Client: My target is a TlpA family protein disulfide reductase from Amycolatopsis balhimycina: MCALLTAGSLLLNLGVVRRLREHESVLSEIRMRPPATPVLAIEPGESPTPFEAVDVDGRELTNRTIAFSRVTFFTADCQACEKALPEFLARPAADGEQTIAVVVGPEPATADQVERLRDRARVVREDFGGPVSTAFGVRGFPVTVLLDEDGRAATDLGGSDAAARNALVS

The starting binder is a 73-residue minibinder: SKEEQLIYQAYSYYQNKFEDGEDDLEKLRDLIEYFIKMFRKSGEEELAEIFEEKKPEIKSKEDLQEFFEELLQ

Structure prediction before any mutation:
Amino acid sequence: MCALLTAGSLLLNLGVVRRLREHESVLSEIRMRPPATPVLAIEPGESPTPFEAVDVDGRELTNRTIAFSRVTFFTADCQACEKALPEFLARPAADGEQTIAVVVGPEPATADQVERLRDRARVVREDFGGPVSTAFGVRGFPVTVLLDEDGRAATDLGGSDAAARNALVS
Amino acid sequence: SKEEQLIYQAYSYYQNKFEDGEDDLEKLRDLIEYFIKMFRKSGEEELAEIFEEKKPEIKSKEDLQEFFEELLQ
Repeated sequence: MCALLTAGSLLLNLGVVRRLREHESVLSEIRMRPPATPVLAIEPGESPTPFEAVDVDGRELTNRTIAFSRVTFFTADCQACEKALPEFLARPAADGEQTIAVVVGPEPATADQVERLRDRARVVREDFGGPVSTAFGVRGFPVTVLLDEDGRAATDLGGSDAAARNALVS
Repeated sequence: SKEEQLIYQAYSYYQNKFEDGEDDLEKLRDLIEYFIKMFRKSGEEELAEIFEEKKPEIKSKEDLQEFFEELLQ
């Protein structure tokens, strides 16, 4: 009786150890670093990796056509996203700057956000792991990336940044 | 990494969806199934297999929280 229970416990422990061993290098590296707020998207100076997407109006959006834009990633069932949505739409755009919203999540849950955004922004709806959020390194929601004319992420200067962005270009 | 990025996206969505503390096993199971599908569609078979293996062990929001913490810690 005791030998069978001990053998069963050892087999379960060996299974757990094998799974942990498969991930050991990643787990030990993560555990040794100090706690930090995760970086939610590409940082200033970085560019999205190559991608191809289609907005909800059927127009193509790629890493080459997304330059000079303000891109905000939203998800459904997200209080912070619901607060950010009217602020996103109210923020003035610089001359020629694109206003782009990427709504990430299951289609039924994201439909309301898409409809509220599409009159004032180019909207892409995708599932998690979709081409745009992957290209921008998105790790959480909401997050905004400002892209300069070369397609590189720039520092967000705040809500009245249109004049500042025009001045930086000049 | 793409693997780490997708884990963070899934974690963020899970936290937002269950922020008000509703603990419904069917909703948790449906969410895990959705993540498995999306990981496979994205080519992340190892993540999908990890979530599939863990899914029957998830009986509550607390179980899912512990699982994400193990993945991210």

Where does it sit?

Consultant: Its first two helices cover a largely loop-built site that includes target Ala76 to Cys78, Pro106, Asp127 to Gly129 and Gly137 to Phe141. All structures and outcomes here are computed, not measured.

Client: Each variant builds on the best design so far, the parent, and all mutations are in the binder. In helix 1, Ser12 grazes target Arg139 to Phe141, and Lys17 pairs with target Asp77. Does Ser12Val/Lys17Arg reduce binding?

Consultant: No, predicted binding stays level, so the parent stands. Arginine keeps the salt bridge and valine adds little contact, while binder Gln5 and Gln9 lose some backbone hydrogen bonds.

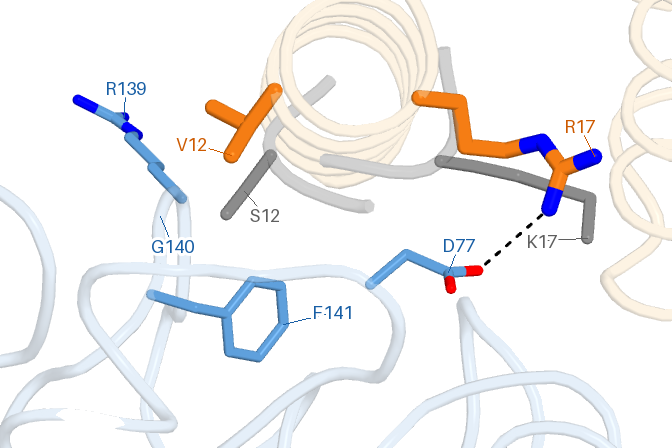
Ser12Val/Lys17Arg near target Asp77 and Arg139 to Phe141, with old side chains gray, new ones orange and target residues blue. Here and below, any dashes link polar atoms that lie close in one sampled model; some don't hold up in repeat predictions, and the text doesn't count them.

Client: Asn16 rests on target Cys78, and Met38 in helix 2 on target Asp127. How well does Asn16Gln/Met38Gln bind?

Consultant: Better, by prediction, and it becomes the parent. The longer Gln16 hydrogen-bonds to the target's Phe141 backbone, and Gln38 adds contact with target Phe128. Either could help.

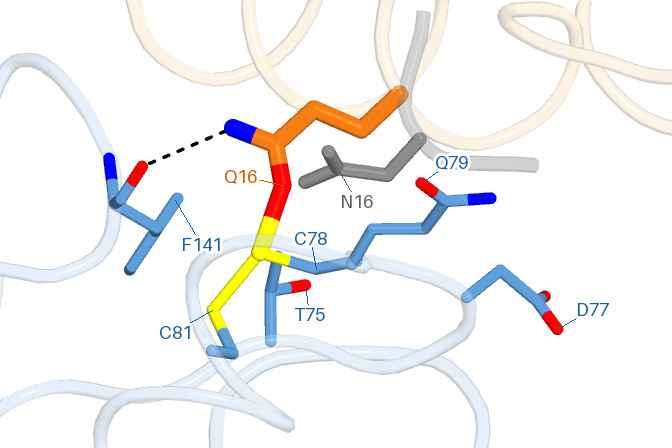
Asn16Gln beside target Cys78 and Phe141.

Client: Lys2 now has no steady contact, while Glu4 and Lys17 pair with target Arg139 and Asp77. Should Lys2Arg/Glu4Pro/Lys17Ala bind worse than the parent?

Consultant: Yes, it is predicted to. Arg2 gains hydrogen bonds to target Gly129 and Thr134, but losing both salt bridges probably outweighs them.

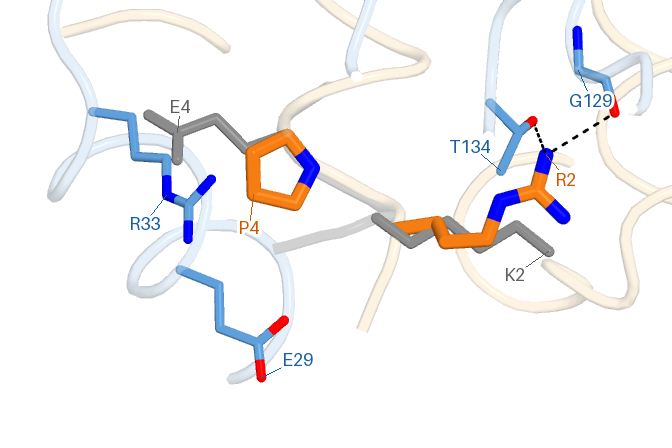
Glu4Pro and Lys2Arg with target Arg33, Gly129 and Thr134.

Client: Gln5 hydrogen-bonds to the backbone of target Ser133 and Val138; neighboring Leu6 skims target Phe128 and Gly129. Does Gln5Asn/Leu6Ile raise, lower or preserve binding?

Consultant: It lowers predicted binding. The pose shifts, Ile6 settles against Phe128 and Gly129, and Asn5 bonds to target Arg139 instead. Giving up those backbone bonds may be the cost.

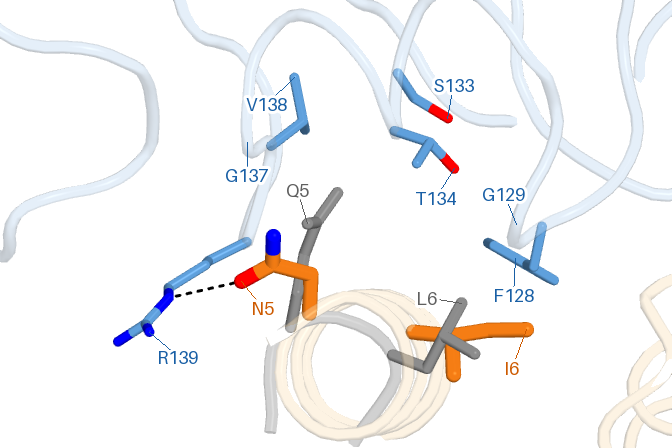
Gln5Asn/Leu6Ile among target Phe128, Gly129, Ser133, Val138 and Arg139.

Client: Ile7 has no steady partner, Gln9 lies against target Phe128, Val138, Arg139 and Phe141, and Gln16 bonds to Phe141. Is binding better after Ile7Leu/Gln9Met/Gln16Asn?

Consultant: Not better; the prediction is about unchanged. Met9 keeps the packing without the hydrogen bonds, and Leu7 reaches target Ile30. Asn16 loses the Phe141 bond, which therefore seems dispensable here.

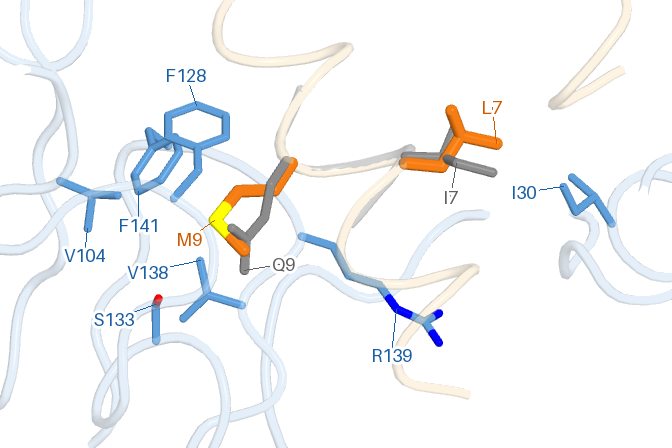
Gln9Met and Ile7Leu with target Ile30, Phe128, Val138 and Phe141.

Client: Glu4 pairs with target Arg139, and Gln5 holds the backbone nearby. Does Glu4Lys/Gln5His favor or disfavor binding?

Consultant: It strongly disfavors it in the model. The pose moves, Lys4 finds no partner, and His5 packs without those backbone bonds. A positive charge probably suits Arg139 poorly.

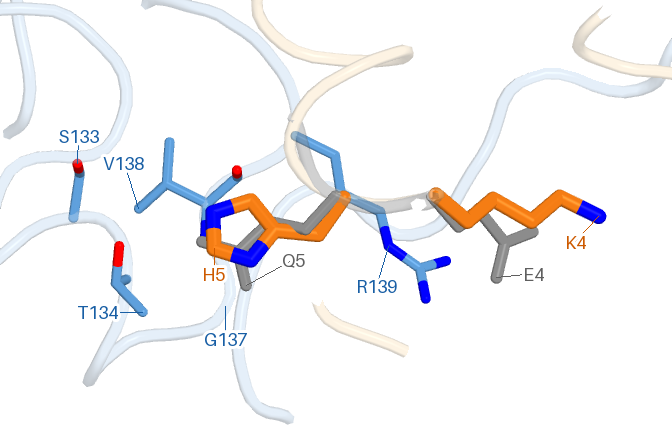
Gln5His and Glu4Lys near target Ser133, Gly137 and Arg139.

Client: Gln16 contacts target Cys78 and Phe141, loop residue Glu19 brushes target Gln79, and Tyr34 in helix 2 hydrogen-bonds to target Asp127. Does binding drop with Gln16Leu/Glu19Thr/Tyr34Phe?

Consultant: Yes, predicted binding falls sharply, and no reliable pose emerges. Two hydrogen-bonding groups at the interface vanish together, but blame cannot be assigned.

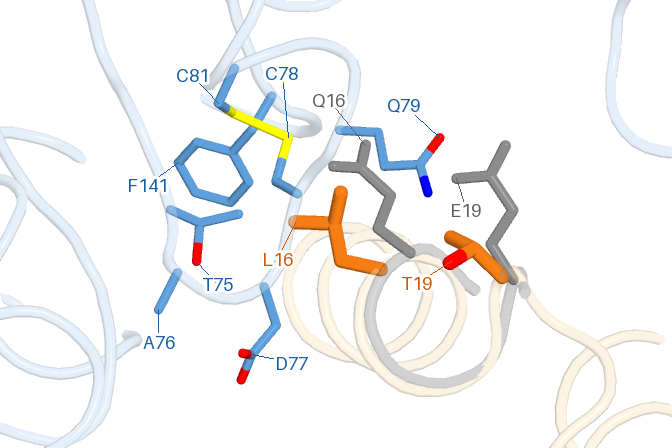
Gln16Leu/Glu19Thr laid onto the parent's pose, near target Cys78, Gln79 and Phe141.

Client: Lys41, like Tyr34, lies by target Asp127, though only just touching, and Glu19 still brushes target Gln79. How does Glu19Asp/Tyr34Phe/Lys41Leu fare?

Consultant: It is expected to bind far less well. Phe34 packs against target Pro106 and Phe128 but cannot hydrogen-bond, and Asp19 makes no steady contact. Removing a hydroxyl and a positive charge beside Asp127 plausibly hurts.

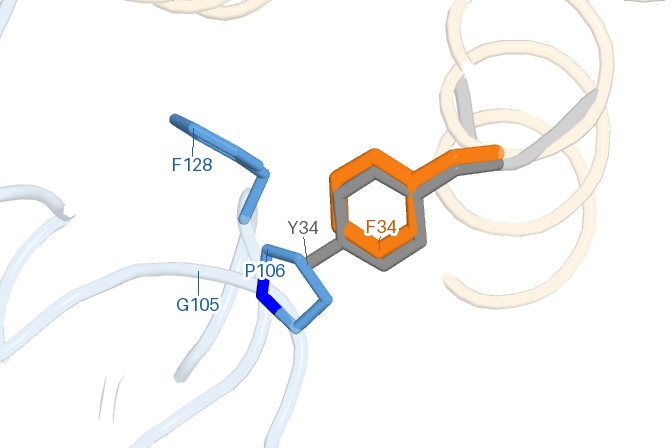
Tyr34Phe against target Gly105, Pro106 and Phe128.

Client: Tyr11 and Glu69 have no steady target contacts, unlike Tyr34. Should Tyr11Phe/Tyr34Phe/Glu69Ser bind worse?

Consultant: Yes, worse than the parent, as modelled. Phe11 and Ser69 also lack contacts, Phe34 again loses target Asp127, and binder Gln5 loses its backbone bonds. Three setbacks implicate the Tyr34 hydroxyl, though none isolates it.

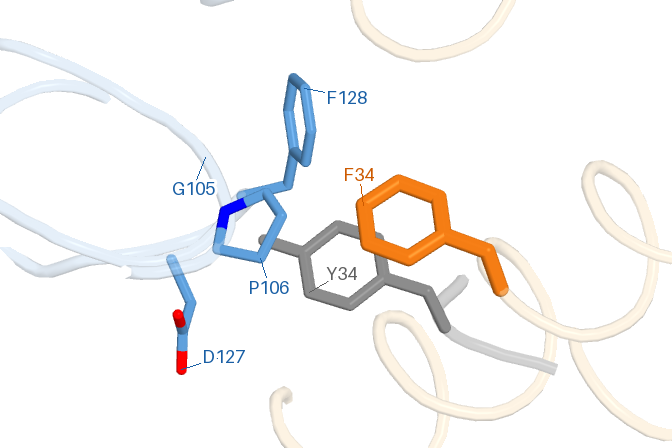
Tyr34Phe with target Pro106, Asp127 and Phe128.

Client: Loop residue Asp20 grazes target Gln79, and Phe35 in helix 2 leans on target Phe128. What does Asp20Gly/Phe35Arg do to binding?

Consultant: It greatly lowers predicted binding, leaving no dependable pose. Arginine probably disrupts the aromatic packing, and glycine may loosen the loop.

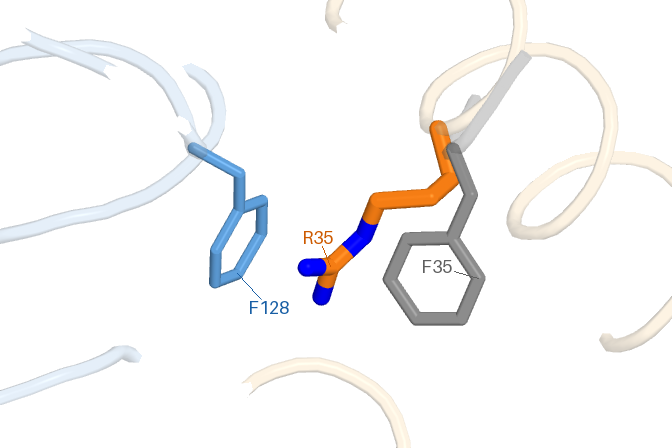
Phe35Arg beside target Phe128.

Client: In helix 1, Ala10 has no steady contact, and Ser12 now hydrogen-bonds to the target's Phe141 backbone. Is binding better after Ala10Met/Ser12Asp, or not?

Consultant: Better, the prediction says, making this the parent. Met10 reaches target Phe128, while Asp12 keeps the bond and adds contact with target Gly140. Binder Leu6 also closes on Phe128, so fuller coverage of that ring may contribute.

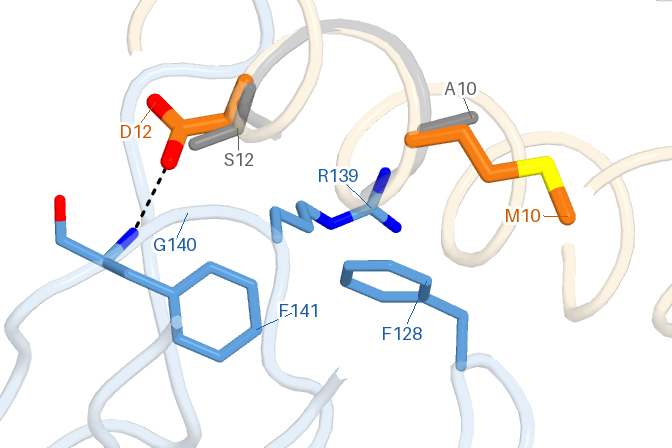
Ser12Asp and Ala10Met with target Phe128, Gly140 and Phe141.

Client: Met10 lies on target Phe128, and Glu19 skims target Gln79. Does Met10Tyr/Glu19Tyr favor binding?

Consultant: It disfavors it in the prediction. Tyr10 still touches Phe128 and Tyr19 finds no partner, but binder Tyr34 loses its bond to target Asp127. The stiffer ring at position 10 may displace its neighbors.

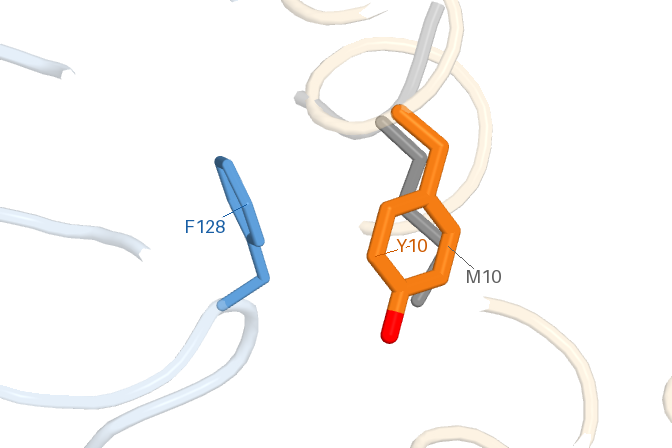
Met10Tyr beside target Phe128.

Client: Gln5 now only packs, against target Gly137 and Arg139. Leu6 touches target Phe128, and loop residue Glu44 has no steady contact. Does Gln5Asn/Leu6Ile/Glu44Met reduce binding?

Consultant: No, predicted binding rises, and this becomes the parent. Asn5 hydrogen-bonds to Arg139, Ile6 adds target Gly129, and Met44 makes no steady contact. The first two mutations fare worse in the earlier parent, perhaps because Gln5 has backbone bonds to lose there. An indirect effect of Met44 remains possible.

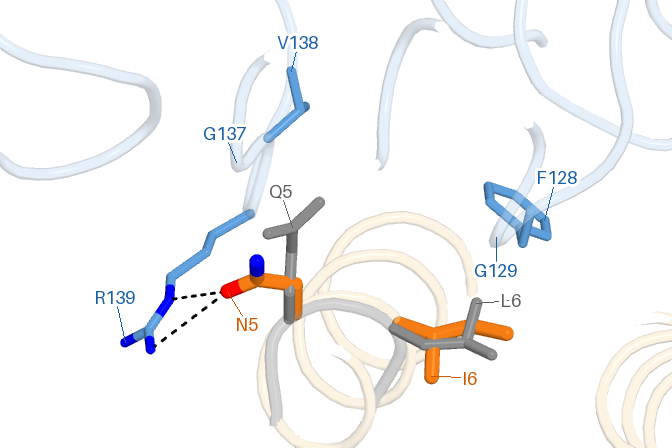
Gln5Asn/Leu6Ile with target Phe128, Gly129, Gly137 and Arg139.

Client: Gln9 hydrogen-bonds to target Gly129, Ser133 and Val138; Glu66 in helix 4 has no steady partner. How well does Gln9Met/Glu66Asp bind?

Consultant: About as well, by prediction, so the parent stays. Asp66 makes no contact either. Met9 fills the same space between target Phe128 and Phe141, suggesting that fit matters more than side-chain hydrogen bonds.

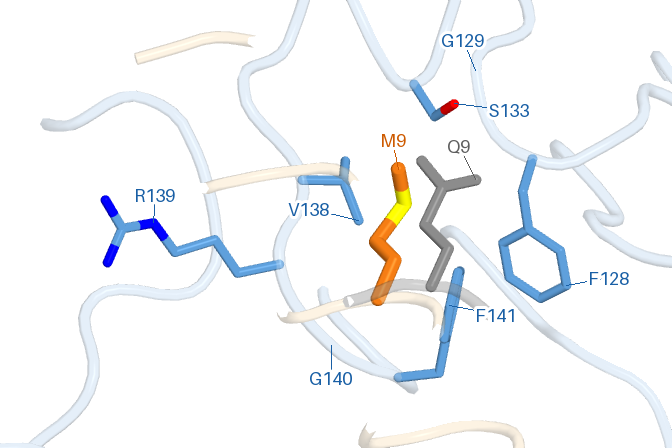
Gln9Met among target Phe128, Ser133, Val138 and Phe141.

Client: With Gln9 in that space and loop residue Glu22 making no steady contact, should Gln9Tyr/Glu22Asp bind worse?

Consultant: Yes, far worse in the model. Asp22 stays unengaged and Tyr9 keeps the packing, but binder Asp12 loses target Gly140 and Phe141, and binder Asn5 loses target Gly137. The bulky ring probably pushes helix 1 out of place.

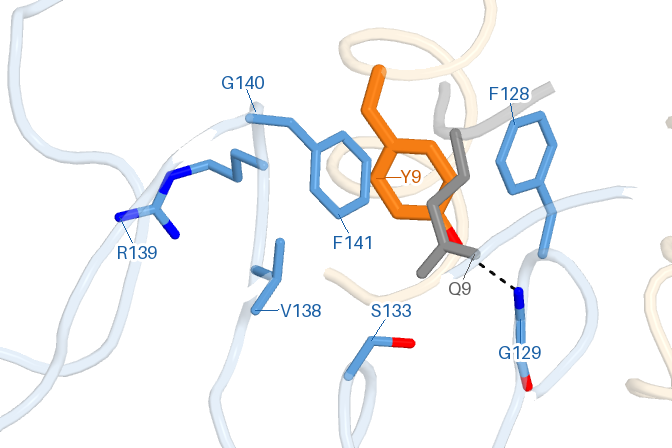
Gln9Tyr among target Phe128, Gly129, Val138 and Phe141.

Client: Glu46 and Glu52 in helix 3 lack steady contacts. Does Glu46Asp/Glu52Lys raise, lower or preserve binding?

Consultant: It preserves predicted binding and is not carried forward. Lys52 finds no partner, and Asp46 hydrogen-bonds to target His23, outside the main site, apparently to little effect.

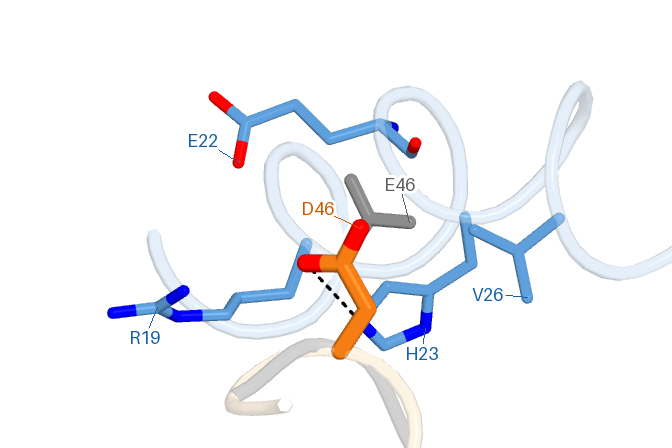
Glu46Asp near target His23.

Client: Gln9 sits between target Phe128 and Phe141, Asp12 bonds to Phe141, and Gln38 touches target Asp127. Is binding better after Gln9Lys/Asp12Glu/Gln38Arg?

Consultant: No, it is predicted to be much worse, with no trustworthy pose. Burying lysine among hydrophobic groups could explain that, though the other mutations may contribute.

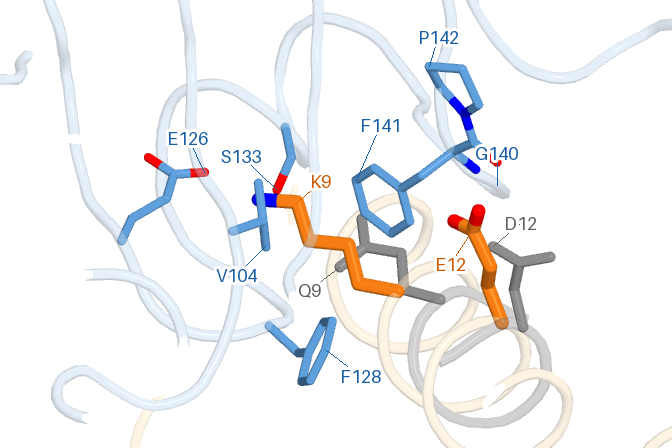
Gln9Lys and Asp12Glu laid onto the parent's pose, near target Phe128, Gly140 and Phe141.

Client: Which design is best overall?

Consultant: The one carrying Gln5Asn/Leu6Ile/Ala10Met/Ser12Asp/Asn16Gln/Met38Gln/Glu44Met, predicted to bind far better than the start, with a confidently modelled interface: SKEENIIYQMYDYYQQKFEDGEDDLEKLRDLIEYFIKQFRKSGMEELAEIFEEKKPEIKSKEDLQEFFEELLQ

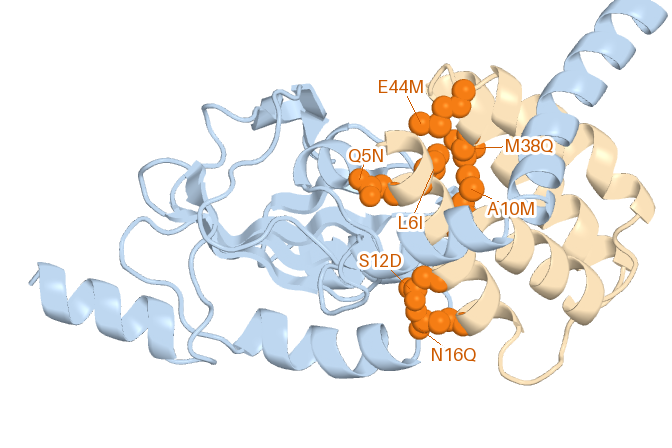
The final complex, with the target pale blue, the binder pale orange and side chains that differ from the start as orange spheres.

Client: What does this target want from a binder?

Consultant: The predictions favor hydrophobic cover for target Phe128, here from binder Ile6, Met10, Tyr13, Tyr34 and Phe35. Position 9 suits a flexible, uncharged side chain, glutamine or methionine, and position 12 a short hydrogen-bonding one facing the target's Phe141 backbone. Around that core they favor binder Glu4 and, in this background, Asn5 against target Arg139, a positive residue at 17 against target Asp77, and the Tyr34 hydroxyl toward target Asp127.

They argue against tyrosine at 9 or 10, a positive charge at 4, 9 or 35, and phenylalanine at 34. Each of those comes with other mutations, so these warnings are inferences.